Q: The target is a DUF1465 family protein from Erythrobacteraceae.

Target sequence: MIASTAISQQIVEELYAEALLLADEARTAFDLSDAQDPVLEANEVRIAMSIEGLRTTTRVMNSLAWLLNQRAYFSGELSHEQLKKHGTLGEERPSDPRNMARLPLKVRSLIRDTERLHGRVARLDREQRSRDAANDDPVGSLQGRIADAFGAA

Starting nanobody, numbered sequentially along the chain: QVQLVESGGGLVQAGDSLTLSCAASGRTLSLISMGWFRQHPGKEREFVASIFLPLGFTYYADSVKGRFTISRDDVKNMVYLQMNSLKPEDTAVYYCAAQFGFGPEMTEDEVDYWGQGTQVTVSS

Folding the sequences together gives this model.
Amino acid sequence: MIASTAISQQIVEELYAEALLLADEARTAFDLSDAQDPVLEANEVRIAMSIEGLRTTTRVMNSLAWLLNQRAYFSGELSHEQLKKHGTLGEERPSDPRNMARLPLKVRSLIRDTERLHGRVARLDREQRSRDAANDDPVGSLQGRIADAFGAA
Amino acid sequence: QVQLVESGGGLVQAGDSLTLSCAASGRTLSLISMGWFRQHPGKEREFVASIFLPLGFTYYADSVKGRFTISRDDVKNMVYLQMNSLKPEDTAVYYCAAQFGFGPEMTEDEVDYWGQGTQVTVSS
Repeated sequence: MIASTAISQQIVEELYAEALLLADEARTAFDLSDAQDPVLEANEVRIAMSIEGLRTTTRVMNSLAWLLNQRAYFSGELSHEQLKKHGTLGEERPSDPRNMARLPLKVRSLIRDTERLHGRVARLDREQRSRDAANDDPVGSLQGRIADAFGAA
Repeated sequence: QVQLVESGGGLVQAGDSLTLSCAASGRTLSLISMGWFRQHPGKEREFVASIFLPLGFTYYADSVKGRFTISRDDVKNMVYLQMNSLKPEDTAVYYCAAQFGFGPEMTEDEVDYWGQGTQVTVSS
């Protein structure tokens, strides 16, 4: 049984488009070059920007890589086995509330958007893992689809 | 599916520079990372450098930071390793690597495609 491939593909494309926008915003907001000028404000703001910038950039890159692998699978460029090998979503460090408190509202909003994106990607990753395991357990697969349909997220 | 062909290896003296090239062909549009590993005589392959293709971020092993630079040419499907200030301990077979997954450093077991390797020998 092929479950909702078209719906999953549409969701993946929407998240991919969002990931690209957030990647561009993160590049602009965090200027990760070695030549980054010090912020003229307090040193703690500069340090918080550097730490959260790295975390945010990594979070977006992990999400984008996962989404690209899914798109490659949909297009036939990756096999299912290759997707299983590479489909694990990379770990991310959540933002630190102490750092967030030091950051401008616009920057905090961006960081939260990337965490929301990553959370949605992580949910899809778990669903994919559940479907792979369910190839040998159809009852478990049905339970997972029911949970998703009734908003267990 | 994807073939990787390295070139540019050779014999050089300590302090010299050398540029390695890796030509990628086949179904390359879905590759996420490309990079370089090296294998010293009698040792396991070790990570050298990688580039995250969608955004261009680069990563380097500590032993080569500041001396080596990885870059790419998306039009030609080429990845380059510029090696400056070469040392005898840089002597190794260098392998181009490509993969669909992402990580700051590539690991050998996550690599999907390997080149044949190119010998770099640095004499004192």

A: All structures and binding effects here are predictions, not measurements, and they may be mistaken.

Q: What happens when the nanobody takes Ile32Val and Glu110Gly together?

A: The calculation disfavors the pair. In the parent, Ile32 of CDR1 rests against the target's helical Ala65 and Leu68, while Glu110 of CDR3 only grazes target His86. The mutant has no reliably predicted binding position. Valine may be too short to fill the space, or glycine may loosen the loop, but the two effects cannot be separated.

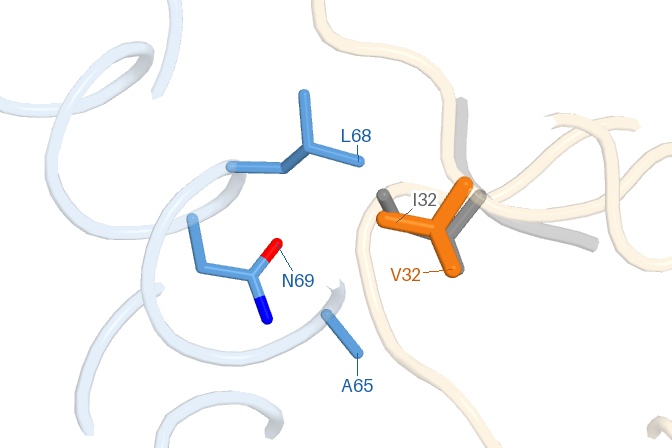
Ile32Val near target Ala65, Leu68 and Asn69, with the old side chain in gray, the new one in orange and target residues in blue. Each close-up shows one of several predicted models, with close polar atoms joined by dashes; the text goes by what most predictions agree on, which may be fewer bonds.

Q: What about Phe52Ala in CDR2?

A: It is strongly disfavored. The parent's ring lies against target Met61, whose flexible, sulfur-containing side chain is a good partner for aromatics. Alanine leaves only a methyl group, probably opening a gap, and the complex can no longer be modelled with confidence.

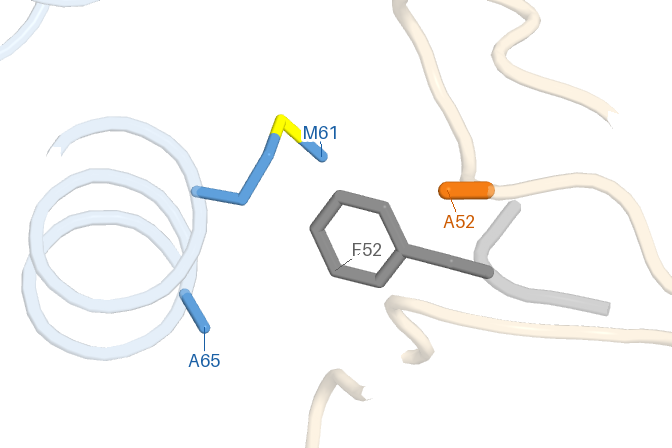
Phe52Ala beside target Met61 and Ala65.

Q: How do Leu55Phe and Phe100Tyr fare together?

A: The calculation has no real preference, so the parent stays. Leu55 in CDR2 touches target Ala23 and Leu64. Phenylalanine keeps those and reaches target Leu20, Asp24 and Arg27, with a backbone hydrogen bond to that arginine. In CDR3, Tyr100 still meets target Leu78 and His86 but lacks Phe100's backbone hydrogen bond to target Asn69. Gains and losses may cancel.

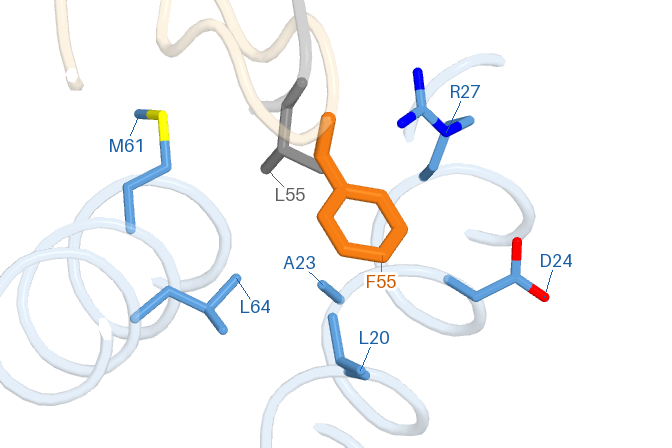
Leu55Phe among target Leu20, Ala23, Asp24, Arg27, Met61 and Leu64.

Q: And Tyr113Met, at the end of CDR3?

A: This mutation is disfavored. The tyrosine only brushes target Gln82, and methionine makes no lasting contact. Elsewhere, binder Ser30 loses its hydrogen bond to target Glu77. The ring may help support the binder's loops, though its own contact explains little.

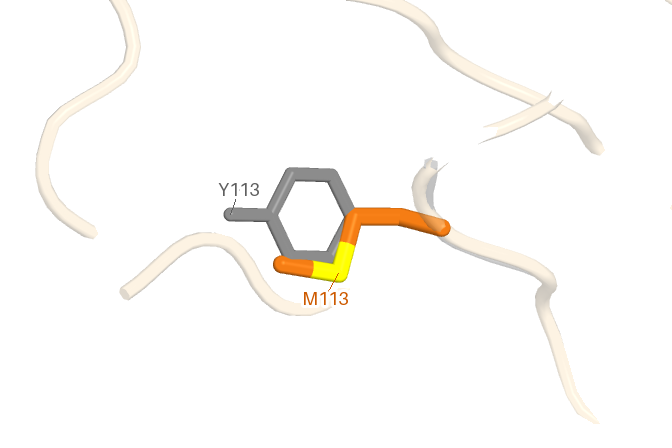
Tyr113Met, with the old binder laid onto the new pose and no target residue close enough to draw.

Q: What comes of combining Phe57Arg with Phe102Val?

A: The calculation strongly disfavors this mutant. Phe57 in CDR2 covers target Thr57 and Met61, and Phe102 in CDR3 covers target Met61, Asn62 and Ala65. With both replaced, no dependable binding position emerges. Removing two rings around Met61 plausibly costs too much nonpolar contact, but neither mutation can be blamed alone.

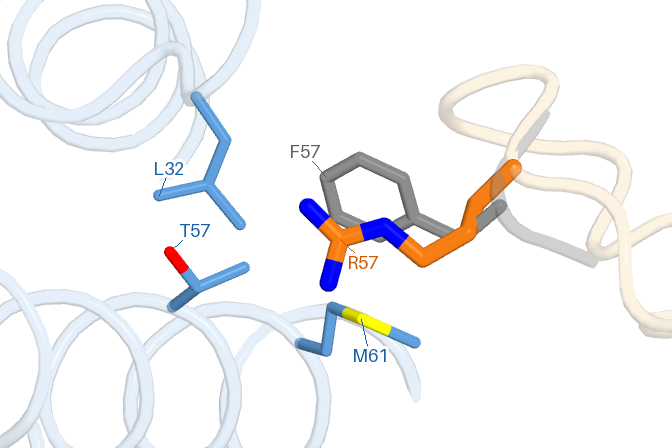
Phe57Arg near target Leu32, Thr57 and Met61.

Q: How does Phe100Leu compare with the parent?

A: It is disfavored, and its placement on the target becomes uncertain. Phe100 sits against target Leu78 and His86 while its backbone bonds to Asn69. Leucine is also hydrophobic, but it is shorter and branched, and probably cannot replace a flat ring against the histidine.

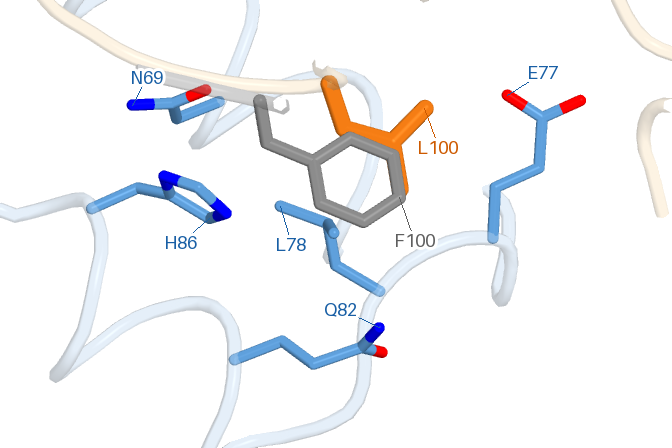
Phe100Leu amid target Asn69, Glu77, Leu78, Gln82 and His86.

Q: What does Phe52Leu do?

A: Like alanine, leucine here is heavily disfavored by the calculation. The parent's contact with target Met61 gives way to a complex that cannot be confidently predicted. Since both a small and a sizable aliphatic side chain fare badly, the ring's shape or aromatic character seems to matter.

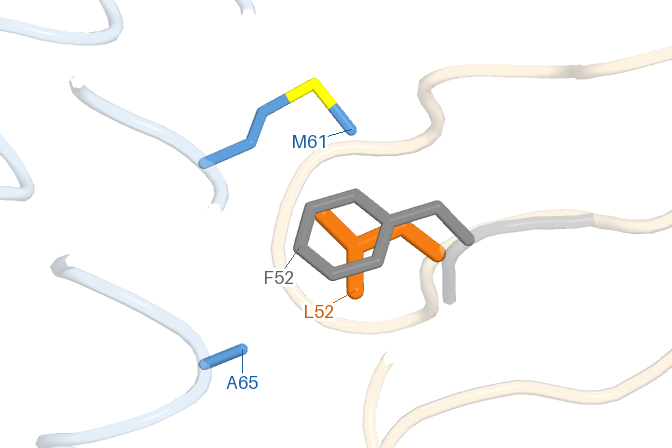
Phe52Leu next to target Met61 and Ala65.

Q: And Phe102Asn?

A: The calculation disfavors it. Phenylalanine spreads across target Met61, Asn62 and Ala65 on the helix, whereas the mutant finds no convincing position. Asparagine could in principle hydrogen-bond to Asn62, but it is probably too small and polar to cover the neighboring methionine and alanine.

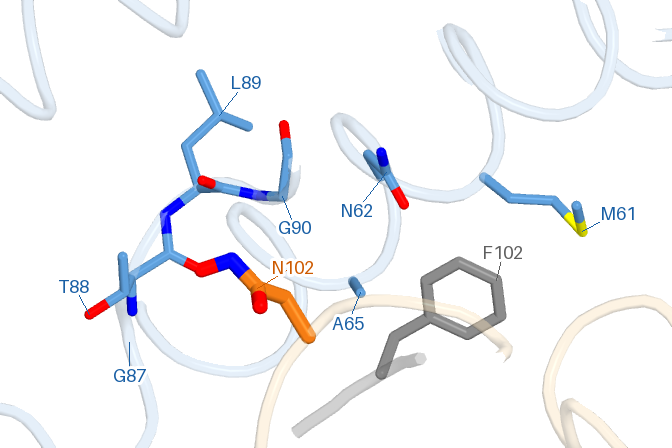
Phe102Asn near target Met61, Asn62, Ala65 and the stretch from Gly87 to Gly90.

Q: What is the outcome for Phe100Met?

A: Methionine is disfavored too, with no trustworthy model of the complex. It is long and flexible, yet apparently no substitute for the ring against target Leu78 and His86. Together with the leucine mutant, this suggests that hydrophobicity alone is insufficient at position 100.

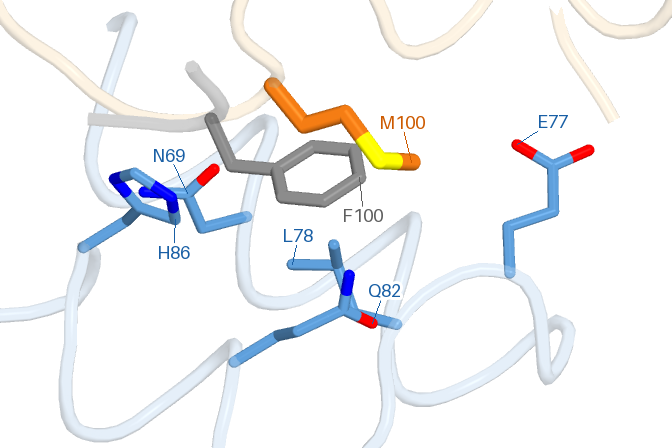
Phe100Met amid target Asn69, Glu77, Leu78, Gln82 and His86.

Q: How about Leu55Met?

A: This one is favored by the calculation and becomes the parent. Methionine touches the same target residues as leucine, Ala23 and Leu64, so the contacts do not explain the gain. Its unbranched chain may simply settle more comfortably into this nonpolar spot.

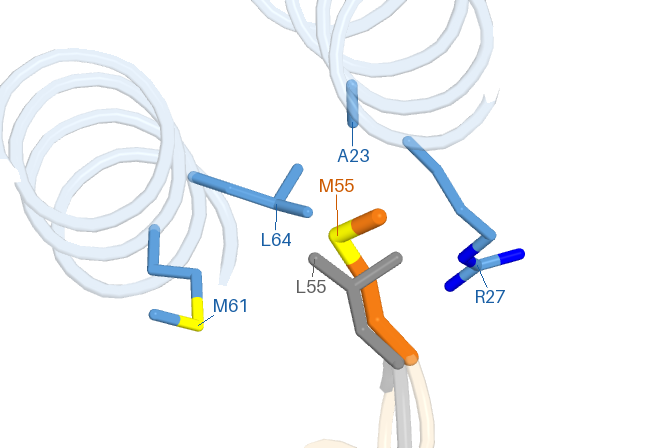
Leu55Met beside target Ala23, Arg27, Met61 and Leu64.

Q: With Met55 in place, what does Ser30Trp do in CDR1?

A: The calculation favors it, and it is carried forward. Serine touches and hydrogen-bonds to target Glu77, in a loop. Tryptophan gives up that bond but lies against target Arg71, Ala72 and Glu77, where its broad ring can cover the nonpolar stretches of the charged side chains. The binder's Arg27 also gains a salt bridge to Glu77, and binder Phe57 now reaches the target's own Arg27. The wider coverage and the new charge pair may both contribute.

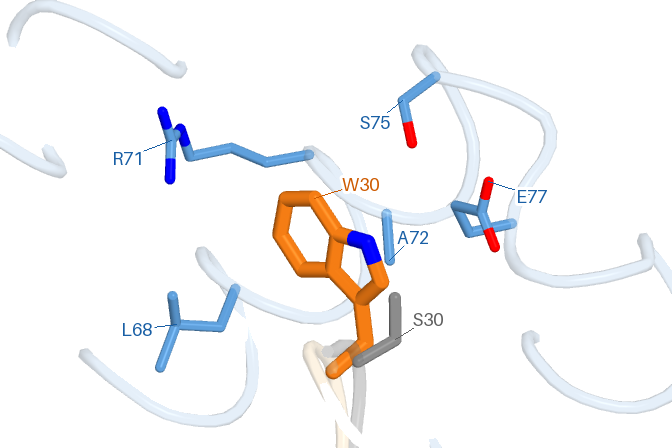
Ser30Trp near target Leu68, Arg71, Ala72, Ser75 and Glu77.

Q: What about Gln99Ile in CDR3?

A: Isoleucine is disfavored. The glutamine makes only glancing contact with target His86, and its replacement has no consistent partner. Binder Tyr59 also loses its contact with target Met61. The effect may be indirect, with the branched side chain altering how CDR3 sits.

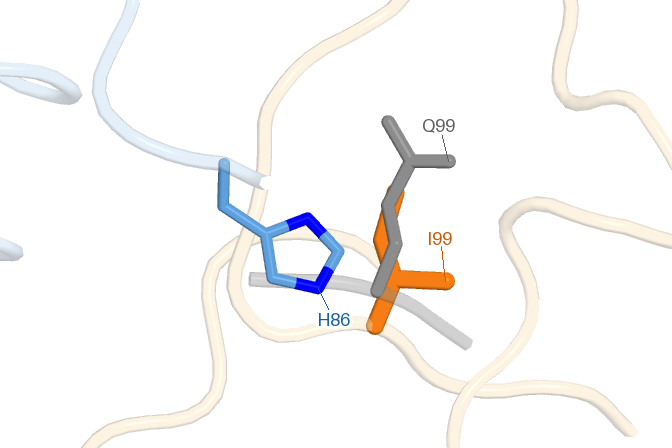
Gln99Ile near target His86.

Q: How does CDR2 respond to Phe57Lys plus Tyr59Trp?

A: The pair is favored by the calculation, and both mutations enter the parent. Phe57 touches target Arg27, Thr57 and Met61, while lysine keeps only Met61, presumably through its hydrocarbon stem. Trp59 meets Met61 as tyrosine does, but with a larger ring. Binder Met55 also gains contact with Met61, and binder Phe52 trades target Leu64 for Ala65. A snugger fit around the methionine is plausible, though neither mutation can claim the credit alone.

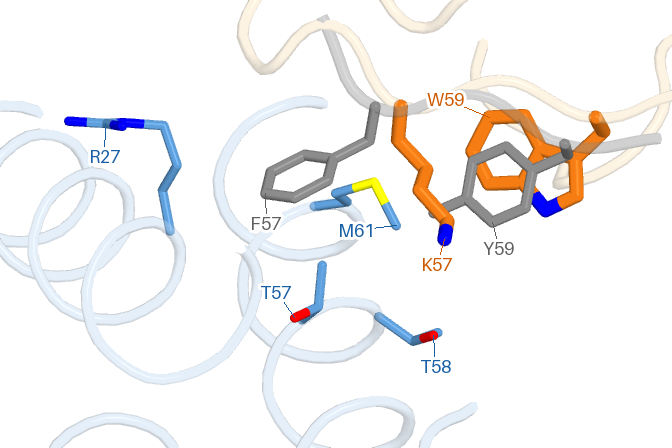
Phe57Lys and Tyr59Trp near target Arg27, Thr57, Thr58 and Met61.

Q: What happens with Phe100Tyr and Glu108Ala?

A: They are neither favored nor disfavored, so neither is kept. Tyr100 preserves the contacts with target Leu78 and His86 and, this time, the backbone bond to Asn69. Position 108 in CDR3 has no stable target contact before or after, while binder Met55 picks up target Val60. Tyrosine appears tolerated, which fits a preference for a ring at 100, although both mutants containing it carry another mutation.

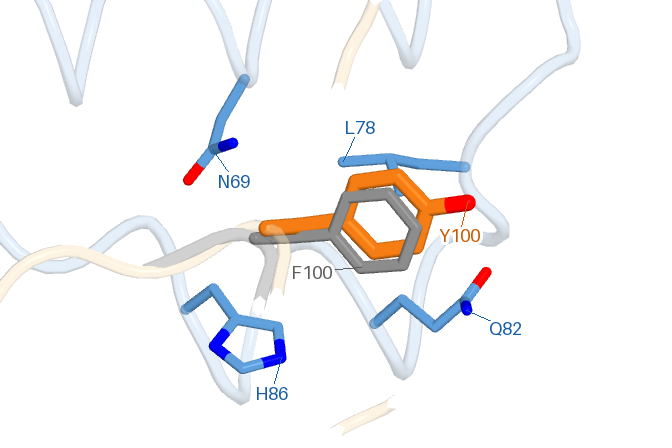
Phe100Tyr beside target Asn69, Leu78, Gln82 and His86.

Q: And the binder's Arg27Glu together with Gly101Tyr?

A: The calculation disfavors the combination. In CDR1, the salt bridge from Arg27 to target Glu77 is replaced by two negative charges close together. Position 101 in CDR3 only skims target His86 as either glycine or tyrosine. Binder Trp30 adds target Ser75, and binder Phe52 switches from Ala65 back to Leu64. Repulsion is the likeliest cause, but losing glycine's flexibility could also matter.

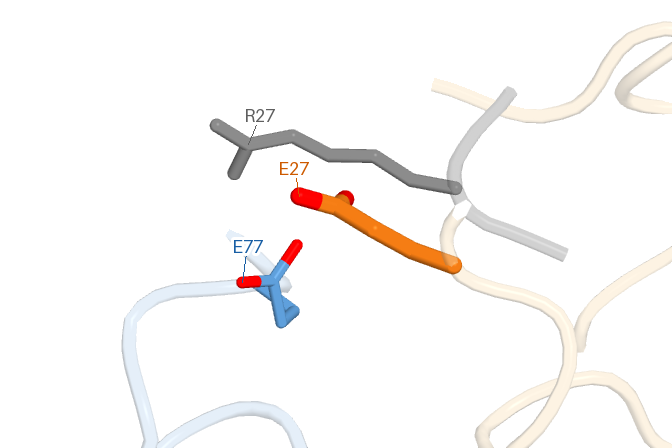
Binder Arg27Glu next to target Glu77.

Q: What does Phe100Ser do?

A: It is disfavored, and the binder shifts on the target. Serine holds neither the contacts with target Leu78 and His86 nor the backbone bond to Asn69. Binder Ile32 loses Ala65, and Phe102 loses Met61 and Asn62. New contacts from binder Trp30, Phe52 and Met55 to target Ser75, Leu64 and Thr57, respectively, do not compensate. The ring at 100 seems to hold its neighbors in position too.

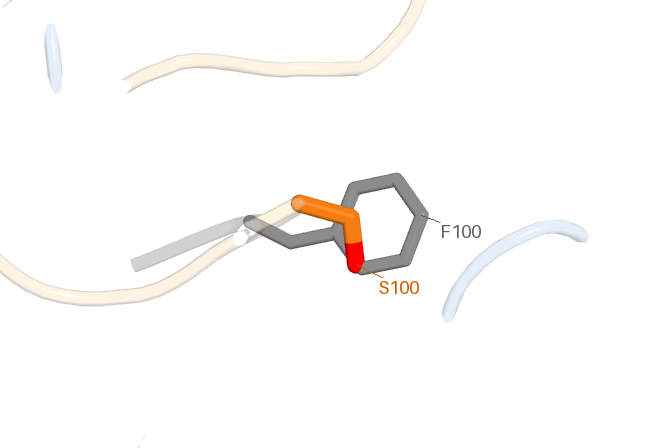
Phe100Ser, with the old binder laid onto the new pose and no target residue near enough to show.

Q: Which design comes out best overall?

A: The one carrying Ser30Trp, Leu55Met, Phe57Lys and Tyr59Trp. The calculation strongly favors it over the starting nanobody, and its interface is predicted with confidence.

Its sequence is: QVQLVESGGGLVQAGDSLTLSCAASGRTLWLISMGWFRQHPGKEREFVASIFLPMGKTWYADSVKGRFTISRDDVKNMVYLQMNSLKPEDTAVYYCAAQFGFGPEMTEDEVDYWGQGTQVTVSS

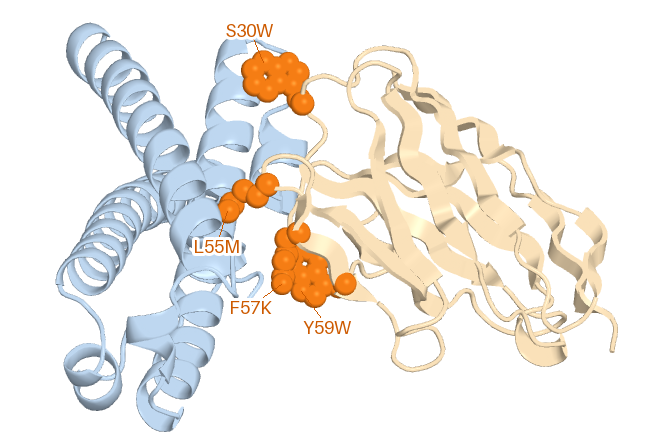
The whole final complex, with the target in pale blue, the binder in pale orange and side chains that differ from the start as orange spheres.

Q: What does this target want from a binder?

A: The predictions favor broad nonpolar coverage of the helical face bearing target Met61, Leu64, Ala65 and Leu68. Binder Phe52 and Phe102 supply rings against Met61 and Ala65, with Ile32 and Pro54 covering Leu68. Methionine is preferred to leucine at 55, beside target Ala23 and Leu64, and Lys57 with Trp59 is favored as a pair around Met61. Position 100 calls for an aromatic ring against target Leu78 and His86, with its backbone bonded to Asn69.

Around that core, the predictions favor tryptophan at 30, against target Arg71, Ala72 and Glu77. Complementary charges complete the modelled interface: binder Arg27 pairs with target Glu77, and binder Asp112, which no mutant tests, pairs with target Lys85 and hydrogen-bonds to His86.

The predictions argue against smaller, nonaromatic side chains at 52, 100 and 102, and probably against a negative charge facing Glu77. They also caution against treating binder Gln99 and Tyr113 as free to change just because they hardly meet the target.